# Fitting a minibinder to the helical face of a DUF4031 protein

The target, a DUF4031 domain-containing protein from Kribbella: MTVYVDDMRRQVRPGSERWSHLFATTTRELDEFAAMLGQARDLIEDEGGVHEHYLISDAERRIALACGAVNLSYPRGVALLLATRRRRVTPAADKENGR

The starting design, a 91-residue minibinder: QFPGEPPESLLPLLLRFLRVATGGAGEKSEELQARVVLREWKSKAFRKVAKKAEKKAKKVSDKADAEAIVLEAMIRRLVKAVRKERAKEAQ

Structure prediction before any mutation:
Amino acid sequence: MTVYVDDMRRQVRPGSERWSHLFATTTRELDEFAAMLGQARDLIEDEGGVHEHYLISDAERRIALACGAVNLSYPRGVALLLATRRRRVTPAADKENGR
Amino acid sequence: QFPGEPPESLLPLLLRFLRVATGGAGEKSEELQARVVLREWKSKAFRKVAKKAEKKAKKVSDKADAEAIVLEAMIRRLVKAVRKERAKEAQ
């Protein structure tokens, strides 16, 4: 099982929650890990797609890393992960960069 | 204020985190994890780690962050202990 967290830690305004992304190799692994963190299944974003993730708080990110999640730099490390996923999700269409 | 056994609400949570963090399935893996948690809970080393984390957590105003600081310290210590125990049993 490989689960990733990034370090985006985006804050909309001072004092608000900081948000990062939780990714995994498979949807099953992502859902199981997110459930452990207390995330409801319907909070998943882009399910089945290239950017499939959950948004996680700094508290959740801390727990995820303690449980073995791999840190990805934002945005470069995330971009590399997503590029690999783009090939896997649309293998026949990878070569048709026309659009 | 460390009771002799983990609080009943905390033990299932720690075991859930350890299952994810250290992997392994089945009764033997779960028994090993539970044995390690109970042993570590009684140890002076673990209590020192938890006490230090609690002191750090008191400096943080966000309750979720404060709780996560303590849990993180416990999880990291327990993950190391589980991995060490598995390595010994694999020999």
């Amino acid at each position: 099982m490989t689960v990733y967290v990034d370090d985006m830690r985006r804050q909309v305004r001072p004092g608000s929650e900081r948000w990062s992304h939780l990714f995994a190799t498979t949807t099953r692994e992502l859902d199981e890990f997110a459930a452990m963190l207390g995330q409801a299944r319907d909070l998943i974003e882009d399910e089945g797609g290239v950017h499939e993730h959950y948004l996680i708080s700094d508290a959740e990110r801390r727990i995820a890393l303690a449980c073995g999640a791999v840190n990805l730099s934002y945005p470069r490390g995330v971009a590399l992960l997503l590029a690999t996923r783009r090939r896997r999700v649309t293998p026949a269409a990878d070569k048709e960069n026309g659009r | 204020q460390f009771p002799g056994e983990p609080p009943e609400s905390l033990l299932p949570l720690l075991l859930r985190f350890l299952r994810v963090a250290t992997g392994g399935a089945g009764e033997k893996s779960e028994e090993l994890q539970a044995r390690v948690v109970l042993r570590e809970w009684k140890s002076k080393a673990f209590r020192k780690v938890a006490k230090k984390a609690e002191k750090k957590a008191k400096k943080v105003s966000d309750k979720a962050d404060a709780e996560a600081i303590v849990l993180e310290a416990m999880i990291r210590r327990l993950v190391k202990a589980v991995r060490k125990e598995r390595a010994k049993e694999a020999q």

The site is mostly helical. The target's Phe33, Met36, Ala59, Ile63, Ala66 and Cys67 form a hydrophobic patch, bordered by its charged Glu17, Asp58 and Arg62. The binder lays helices 1 and 4 against this surface. All structures and changes in binding here are predicted, not measured. Each step makes one or two swaps in the running best, initially the starting design.

## The contact face of helices 1 and 4

Step 1 pairs Arg16→His with Ala21→Leu in helix 1, where the arginine lies against target Met36 and the alanine against target Cys67. According to the structural model, the pair greatly decreases binding. The binder settles differently, with His16 touching and hydrogen-bonding to target Tyr4, and Leu21 against target Thr84. Leucine may crowd the original site, or histidine may lack arginine's reach; the effects cannot be separated.

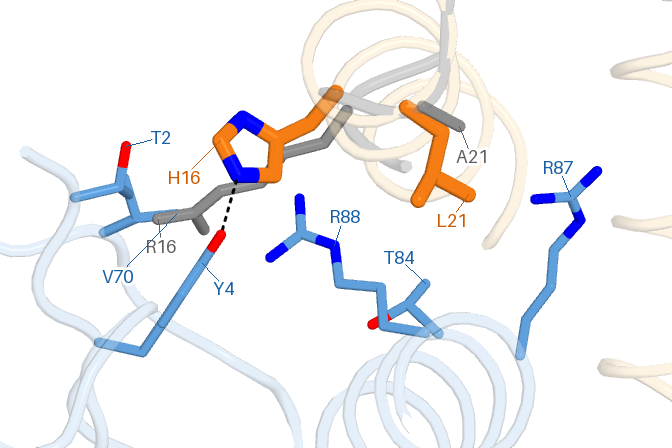
Arg16→His and Ala21→Leu near target Tyr4 and Thr84, with the old binder laid onto the new pose, old side chains gray, new ones orange and target residues blue. In every panel, a dashed line is a polar contact in that particular model; a bond that most other predictions lack is treated as absent in the text.

Step 2, Leu71→Ala, shortens a helix 4 side chain that rests on target Ile63. Given this swap, the binder will likely bind far worse. The model can no longer place it reliably, which suggests that leucine's hydrophobic cover over Ile63 anchors the complex.

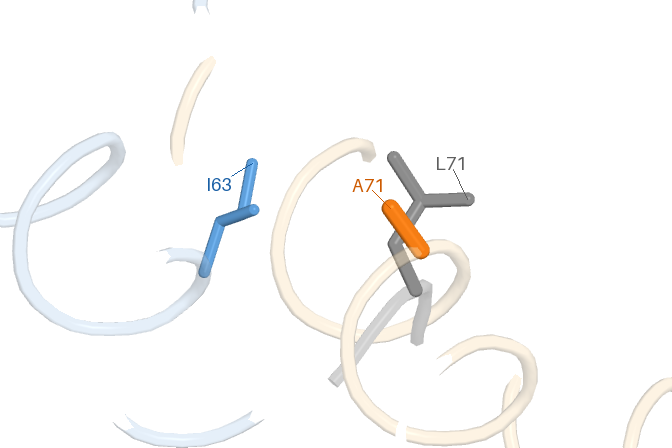
Leu71→Ala beside target Ile63.

Step 3 combines Asp62→Tyr, at a loop residue near the similarly charged target Glu17, with Arg76→Val, at a helix 4 residue touching target Ala66. The prediction is that these make the binder bind much worse. No dependable arrangement emerges. Any relief of repulsion may be outweighed by tyrosine's bulk, or by valine's short reach and poor helix propensity.

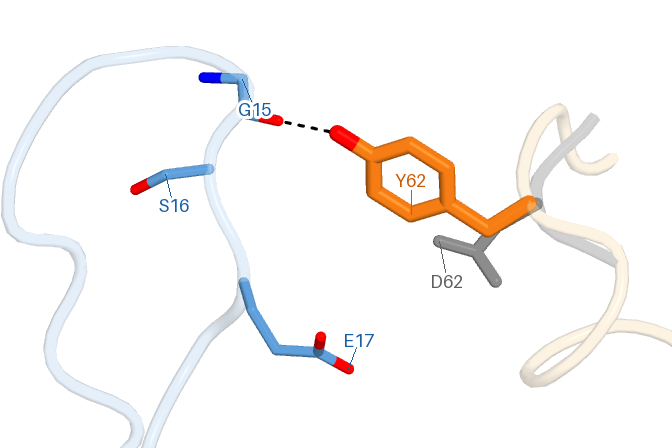
Asp62→Tyr near target Gly15, Ser16 and Glu17.

Step 4 is Ala68→Gly, where helix 4 meets target Ala59 and Ile63. Carrying it, the binder is expected to bind far worse than the running best. Its position becomes uncertain. The methyl group probably fills a small space, and glycine may also loosen the helix.

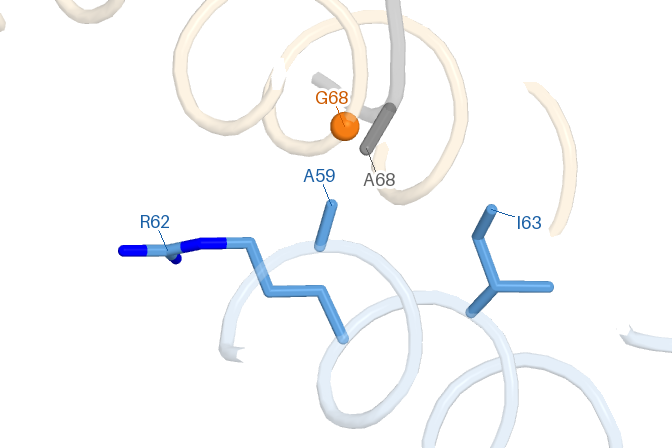
Ala68→Gly with target Ala59, Arg62 and Ile63.

Step 5, Ala21→Gly, removes the methyl that meets target Cys67. When it is introduced, the modelled complex is much weaker. Gly21 only grazes Cys67, although binder Ala68 gains contact with target Arg62. Again, lost packing and a more flexible helix are plausible causes.

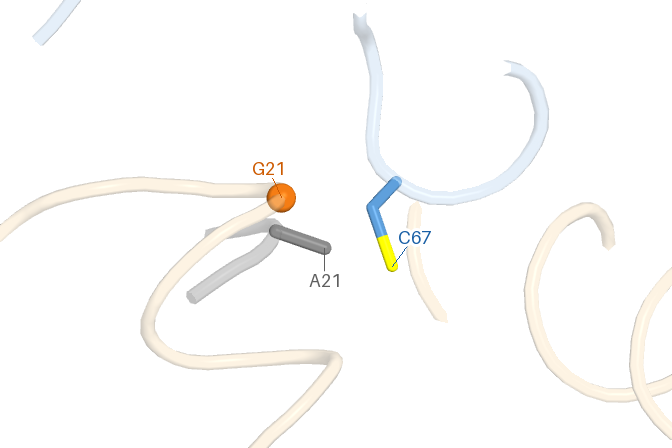
Ala21→Gly beside target Cys67.

## The rim and centre of the hydrophobic patch

Step 6 makes Val79→Leu in helix 4, where valine just brushes target Ala66. Versus the running best, this variant is probably an equally good binder. Leucine makes the same glancing contact, so the extra carbon seems to bury little. The starting design remains the running best.

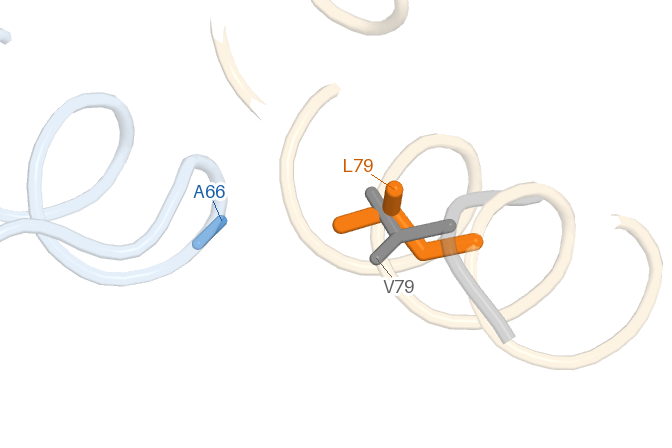
Val79→Leu near target Ala66.

Step 7, Phe17→Tyr, adds a hydroxyl to the helix 1 ring lying across target Met36, Ile63 and Cys67. According to the model, this increases binding, and the variant becomes the running best. Tyrosine keeps those contacts. Elsewhere, binder Arg16 and Asp65 gain hydrogen bonds to the backbones of target Met36 and Ala59, respectively, and binder Ala68 meets target Arg62. The benefit may come from a subtle reseating of both helices, since no bond from the hydroxyl itself to the target appears.

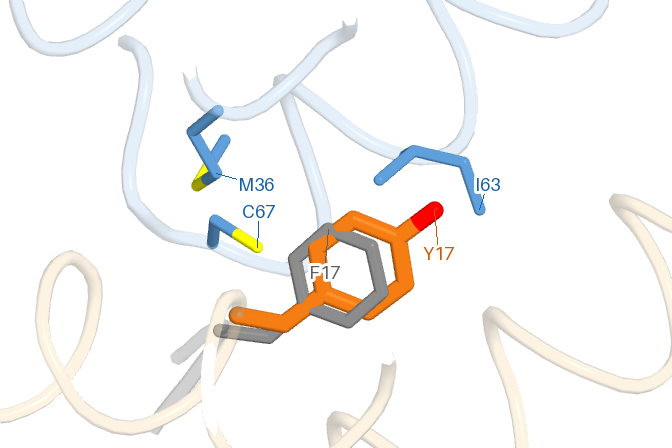
Phe17→Tyr among target Met36, Ile63 and Cys67.

Step 8 joins Arg16→Asn with Ala68→Tyr. The arginine touches and hydrogen-bonds to target Met36, while the alanine sits against target Ala59, Arg62 and Ile63. If given both, the binder will likely bind far worse. The model finds no convincing placement. Asparagine may be too short, or tyrosine too large for so close an approach.

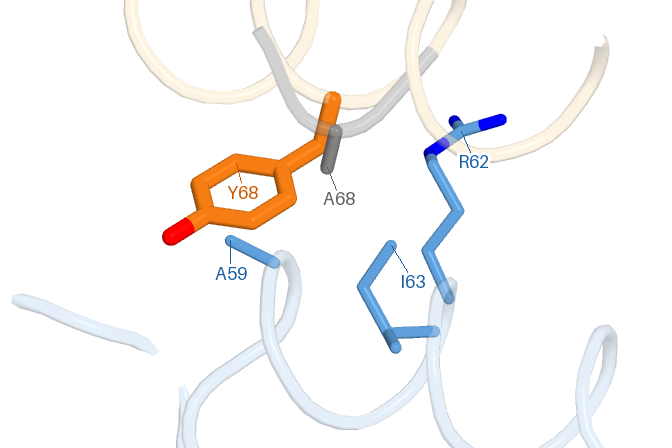
Ala68→Tyr with target Ala59, Arg62 and Ile63.

## Helix 1, its flanking loops and the adjoining contacts

Step 9 is Phe2→Leu, in the N-terminal loop, which has no persistent target contact. The swap is predicted to make essentially no difference to binding, and is not kept. Leucine also stays clear of the target, presumably why it matters so little.

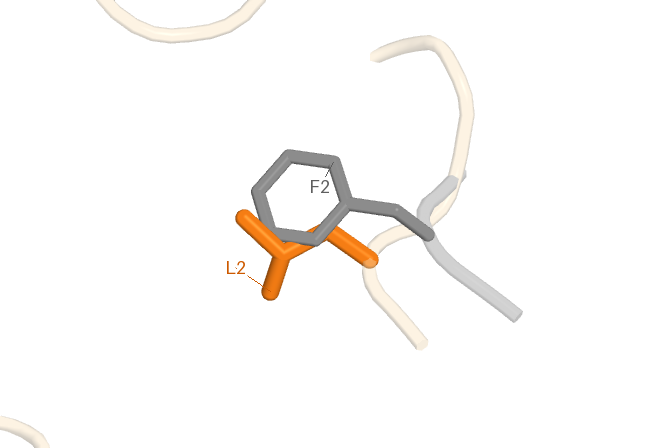
Phe2→Leu, with no target residue close enough to draw.

Step 10 brings Glu5→Lys in that loop and Pro12→Lys in helix 1; neither original residue steadily touches the target. Carrying both, the binder is predicted to bind better than the running best, and they go forward alongside Tyr17. Neither lysine makes a lasting contact, so the contacts do not explain the gain. Replacing proline might steady the helix, or the added positive charge might matter, but neither swap can be credited alone.

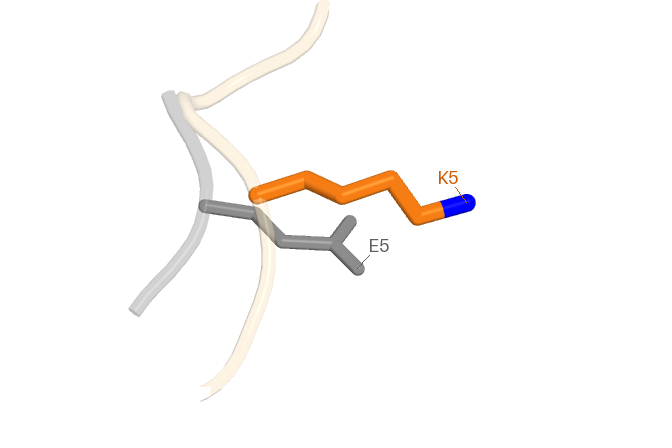
Glu5→Lys, with no target residue in drawing range.

Step 11 combines Tyr17→Phe with Ala68→Ile. The tyrosine covers target Met36, Ile63 and Cys67, and the alanine meets target Ala59, Arg62 and Ile63. When both are introduced, the computed complex is far weaker. It has no well-defined geometry. Phenylalanine was accommodated in the starting design, so crowding by the branched isoleucine is a reasonable suspicion, though this step does not isolate it.

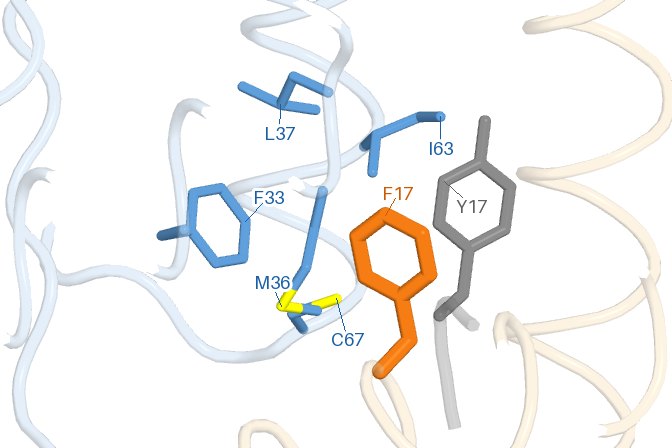
Tyr17→Phe among target Phe33, Met36, Leu37, Ile63 and Cys67.

Step 12 repeats Phe2→Leu, still without a steady target contact but now alongside the new lysines. Versus the running best, the variant probably binds equally well. Leucine again finds no partner on the target, and Phe2 stays.

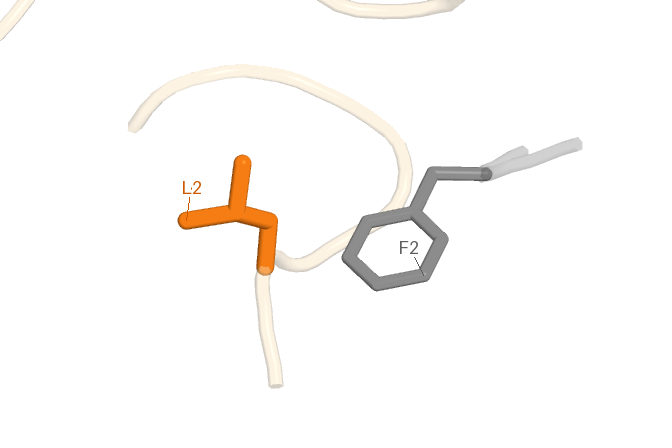
Phe2→Leu, with the old binder laid onto the new pose and no target residue near enough to draw.

Step 13, Gly26→Ser, alters the loop after helix 1, at a residue that does not engage the target. In the structural model, it leaves binding about unchanged. Serine makes no regular contact either, and the loop apparently has room for it. Glycine is retained.

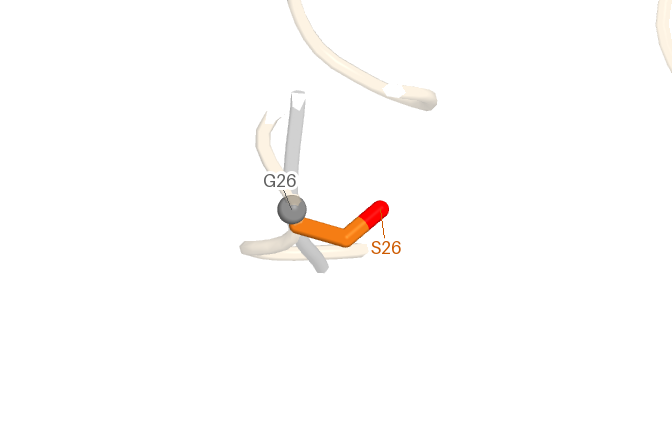
Gly26→Ser, with no target residue close enough to show.

## Helix 4 and its surroundings

Step 14 pairs Ala21→Leu with Glu72→Asp. The alanine touches target Cys67; the helix 4 glutamate lies against target Arg62 and Ala66 and forms a salt bridge with that arginine. Given this pair, the binder will likely bind much worse. It cannot be positioned with confidence. Aspartate keeps the charge but may fall short of Arg62, while leucine may not fit against Cys67. Both Leu21 variants fare badly, but each carries a second swap.

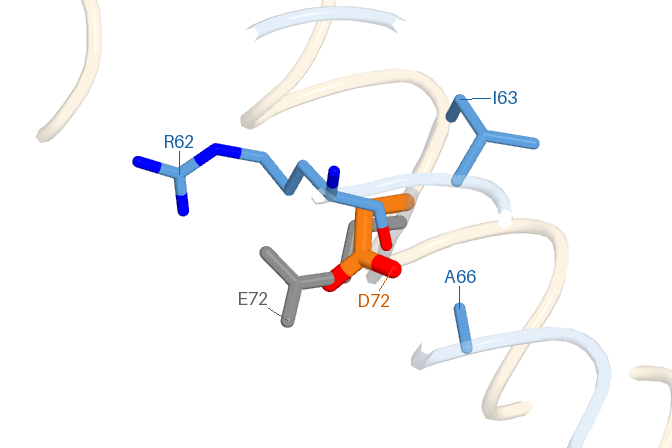
Glu72→Asp near target Arg62, Ile63 and Ala66, with the variant laid onto the earlier design's pose.

Step 15, Glu85→Gln, removes a charge farther along helix 4, beyond its target contacts. By prediction, the swap makes the binder bind much as before. Glutamine also stays off the target, suggesting that this charge contributes little, and the swap is not kept.

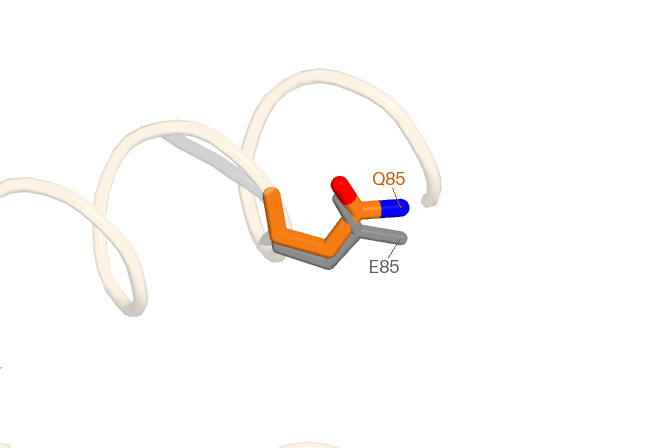
Glu85→Gln, with no target residue in drawing range.

Step 16 makes Ala34→Glu in helix 2 and Arg77→Tyr in helix 4, neither position being in steady contact with the target. Carrying them, the binder is expected to bind like the running best, which stays in place. Neither new residue engages the target. The hydrogen bond from binder Asp65 to the target's Ala59 backbone disappears, hinting that it is dispensable.

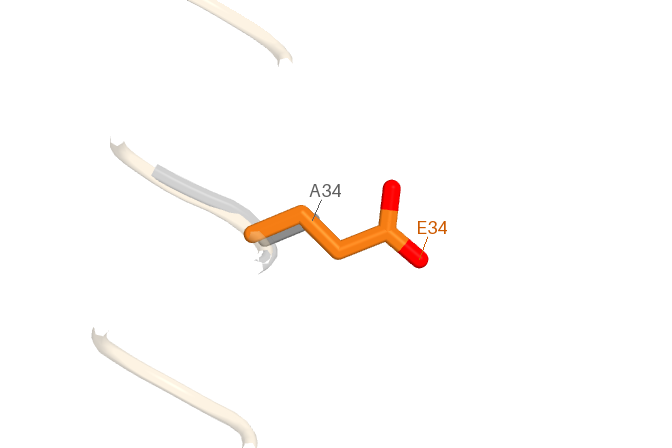
Ala34→Glu, with no target residue near enough to show.

Step 17 is Asp65→Glu, lengthening the helix 4 residue that makes that hydrogen bond and sits near the like charge of target Asp58. When it is introduced, the modelled complex is about as tight as before. Glutamate keeps the hydrogen bond, adds a salt bridge with target Arg62 and no longer sits close to Asp58. The costs of desolvating and ordering a longer side chain may offset those gains. Asp65 stays.

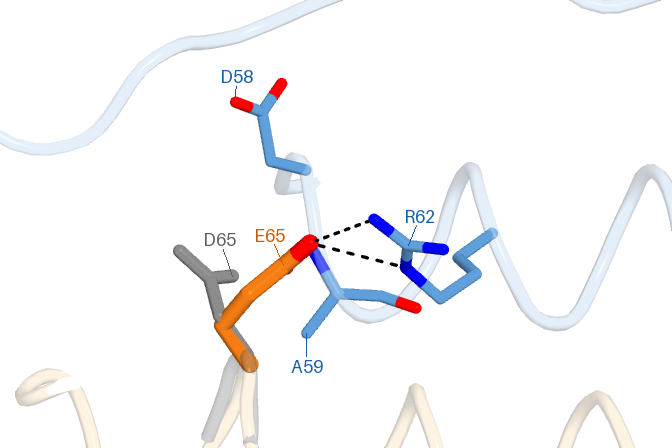
Asp65→Glu with target Asp58, Ala59 and Arg62.

## The whole interface

The best design overall: QFPGKPPESLLKLLLRYLRVATGGAGEKSEELQARVVLREWKSKAFRKVAKKAEKKAKKVSDKADAEAIVLEAMIRRLVKAVRKERAKEAQ

It carries Glu5→Lys, Pro12→Lys and Phe17→Tyr, has a confidently modelled interface, and is predicted to bind far better than the start.

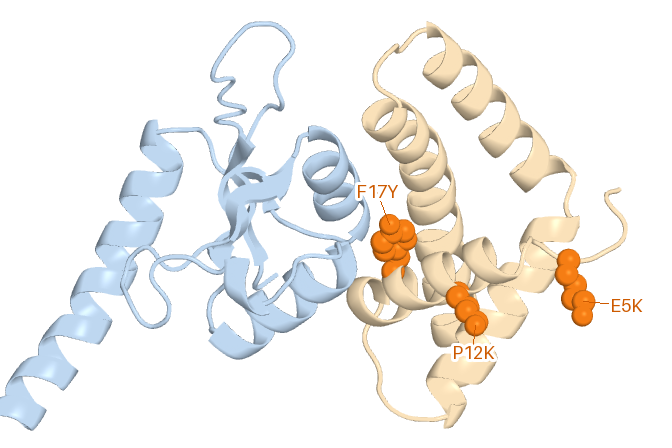
The final complex, with the target pale blue, the binder pale orange and side chains that differ from the start as orange spheres.

The predictions favor two helices fitted closely over the target's Met36, Ile63 and Cys67. On the binder, that means an aromatic ring at 17, preferably tyrosine, a substantial hydrophobic side chain such as leucine at 71, and alanines at 21 and 68. Glycine is costly at either alanine, and larger residues there also fare badly, though only tested alongside other swaps. Binder Val20, Ile69 and Ile75 complete the hydrophobic face but are untested.

Around that core, the favored binder keeps long polar side chains: Arg16 against target Met36, Glu72 paired with target Arg62, and Arg76 over target Ala66. The case against shortening them likewise rests on paired swaps. Lysines at binder positions 5 and 12 help as a pair, while the other peripheral swaps, even one adding a salt bridge, change little. Above all, the predictions favor preserving the close fit of the core, and avoiding swaps that hollow it out or risk crowding it.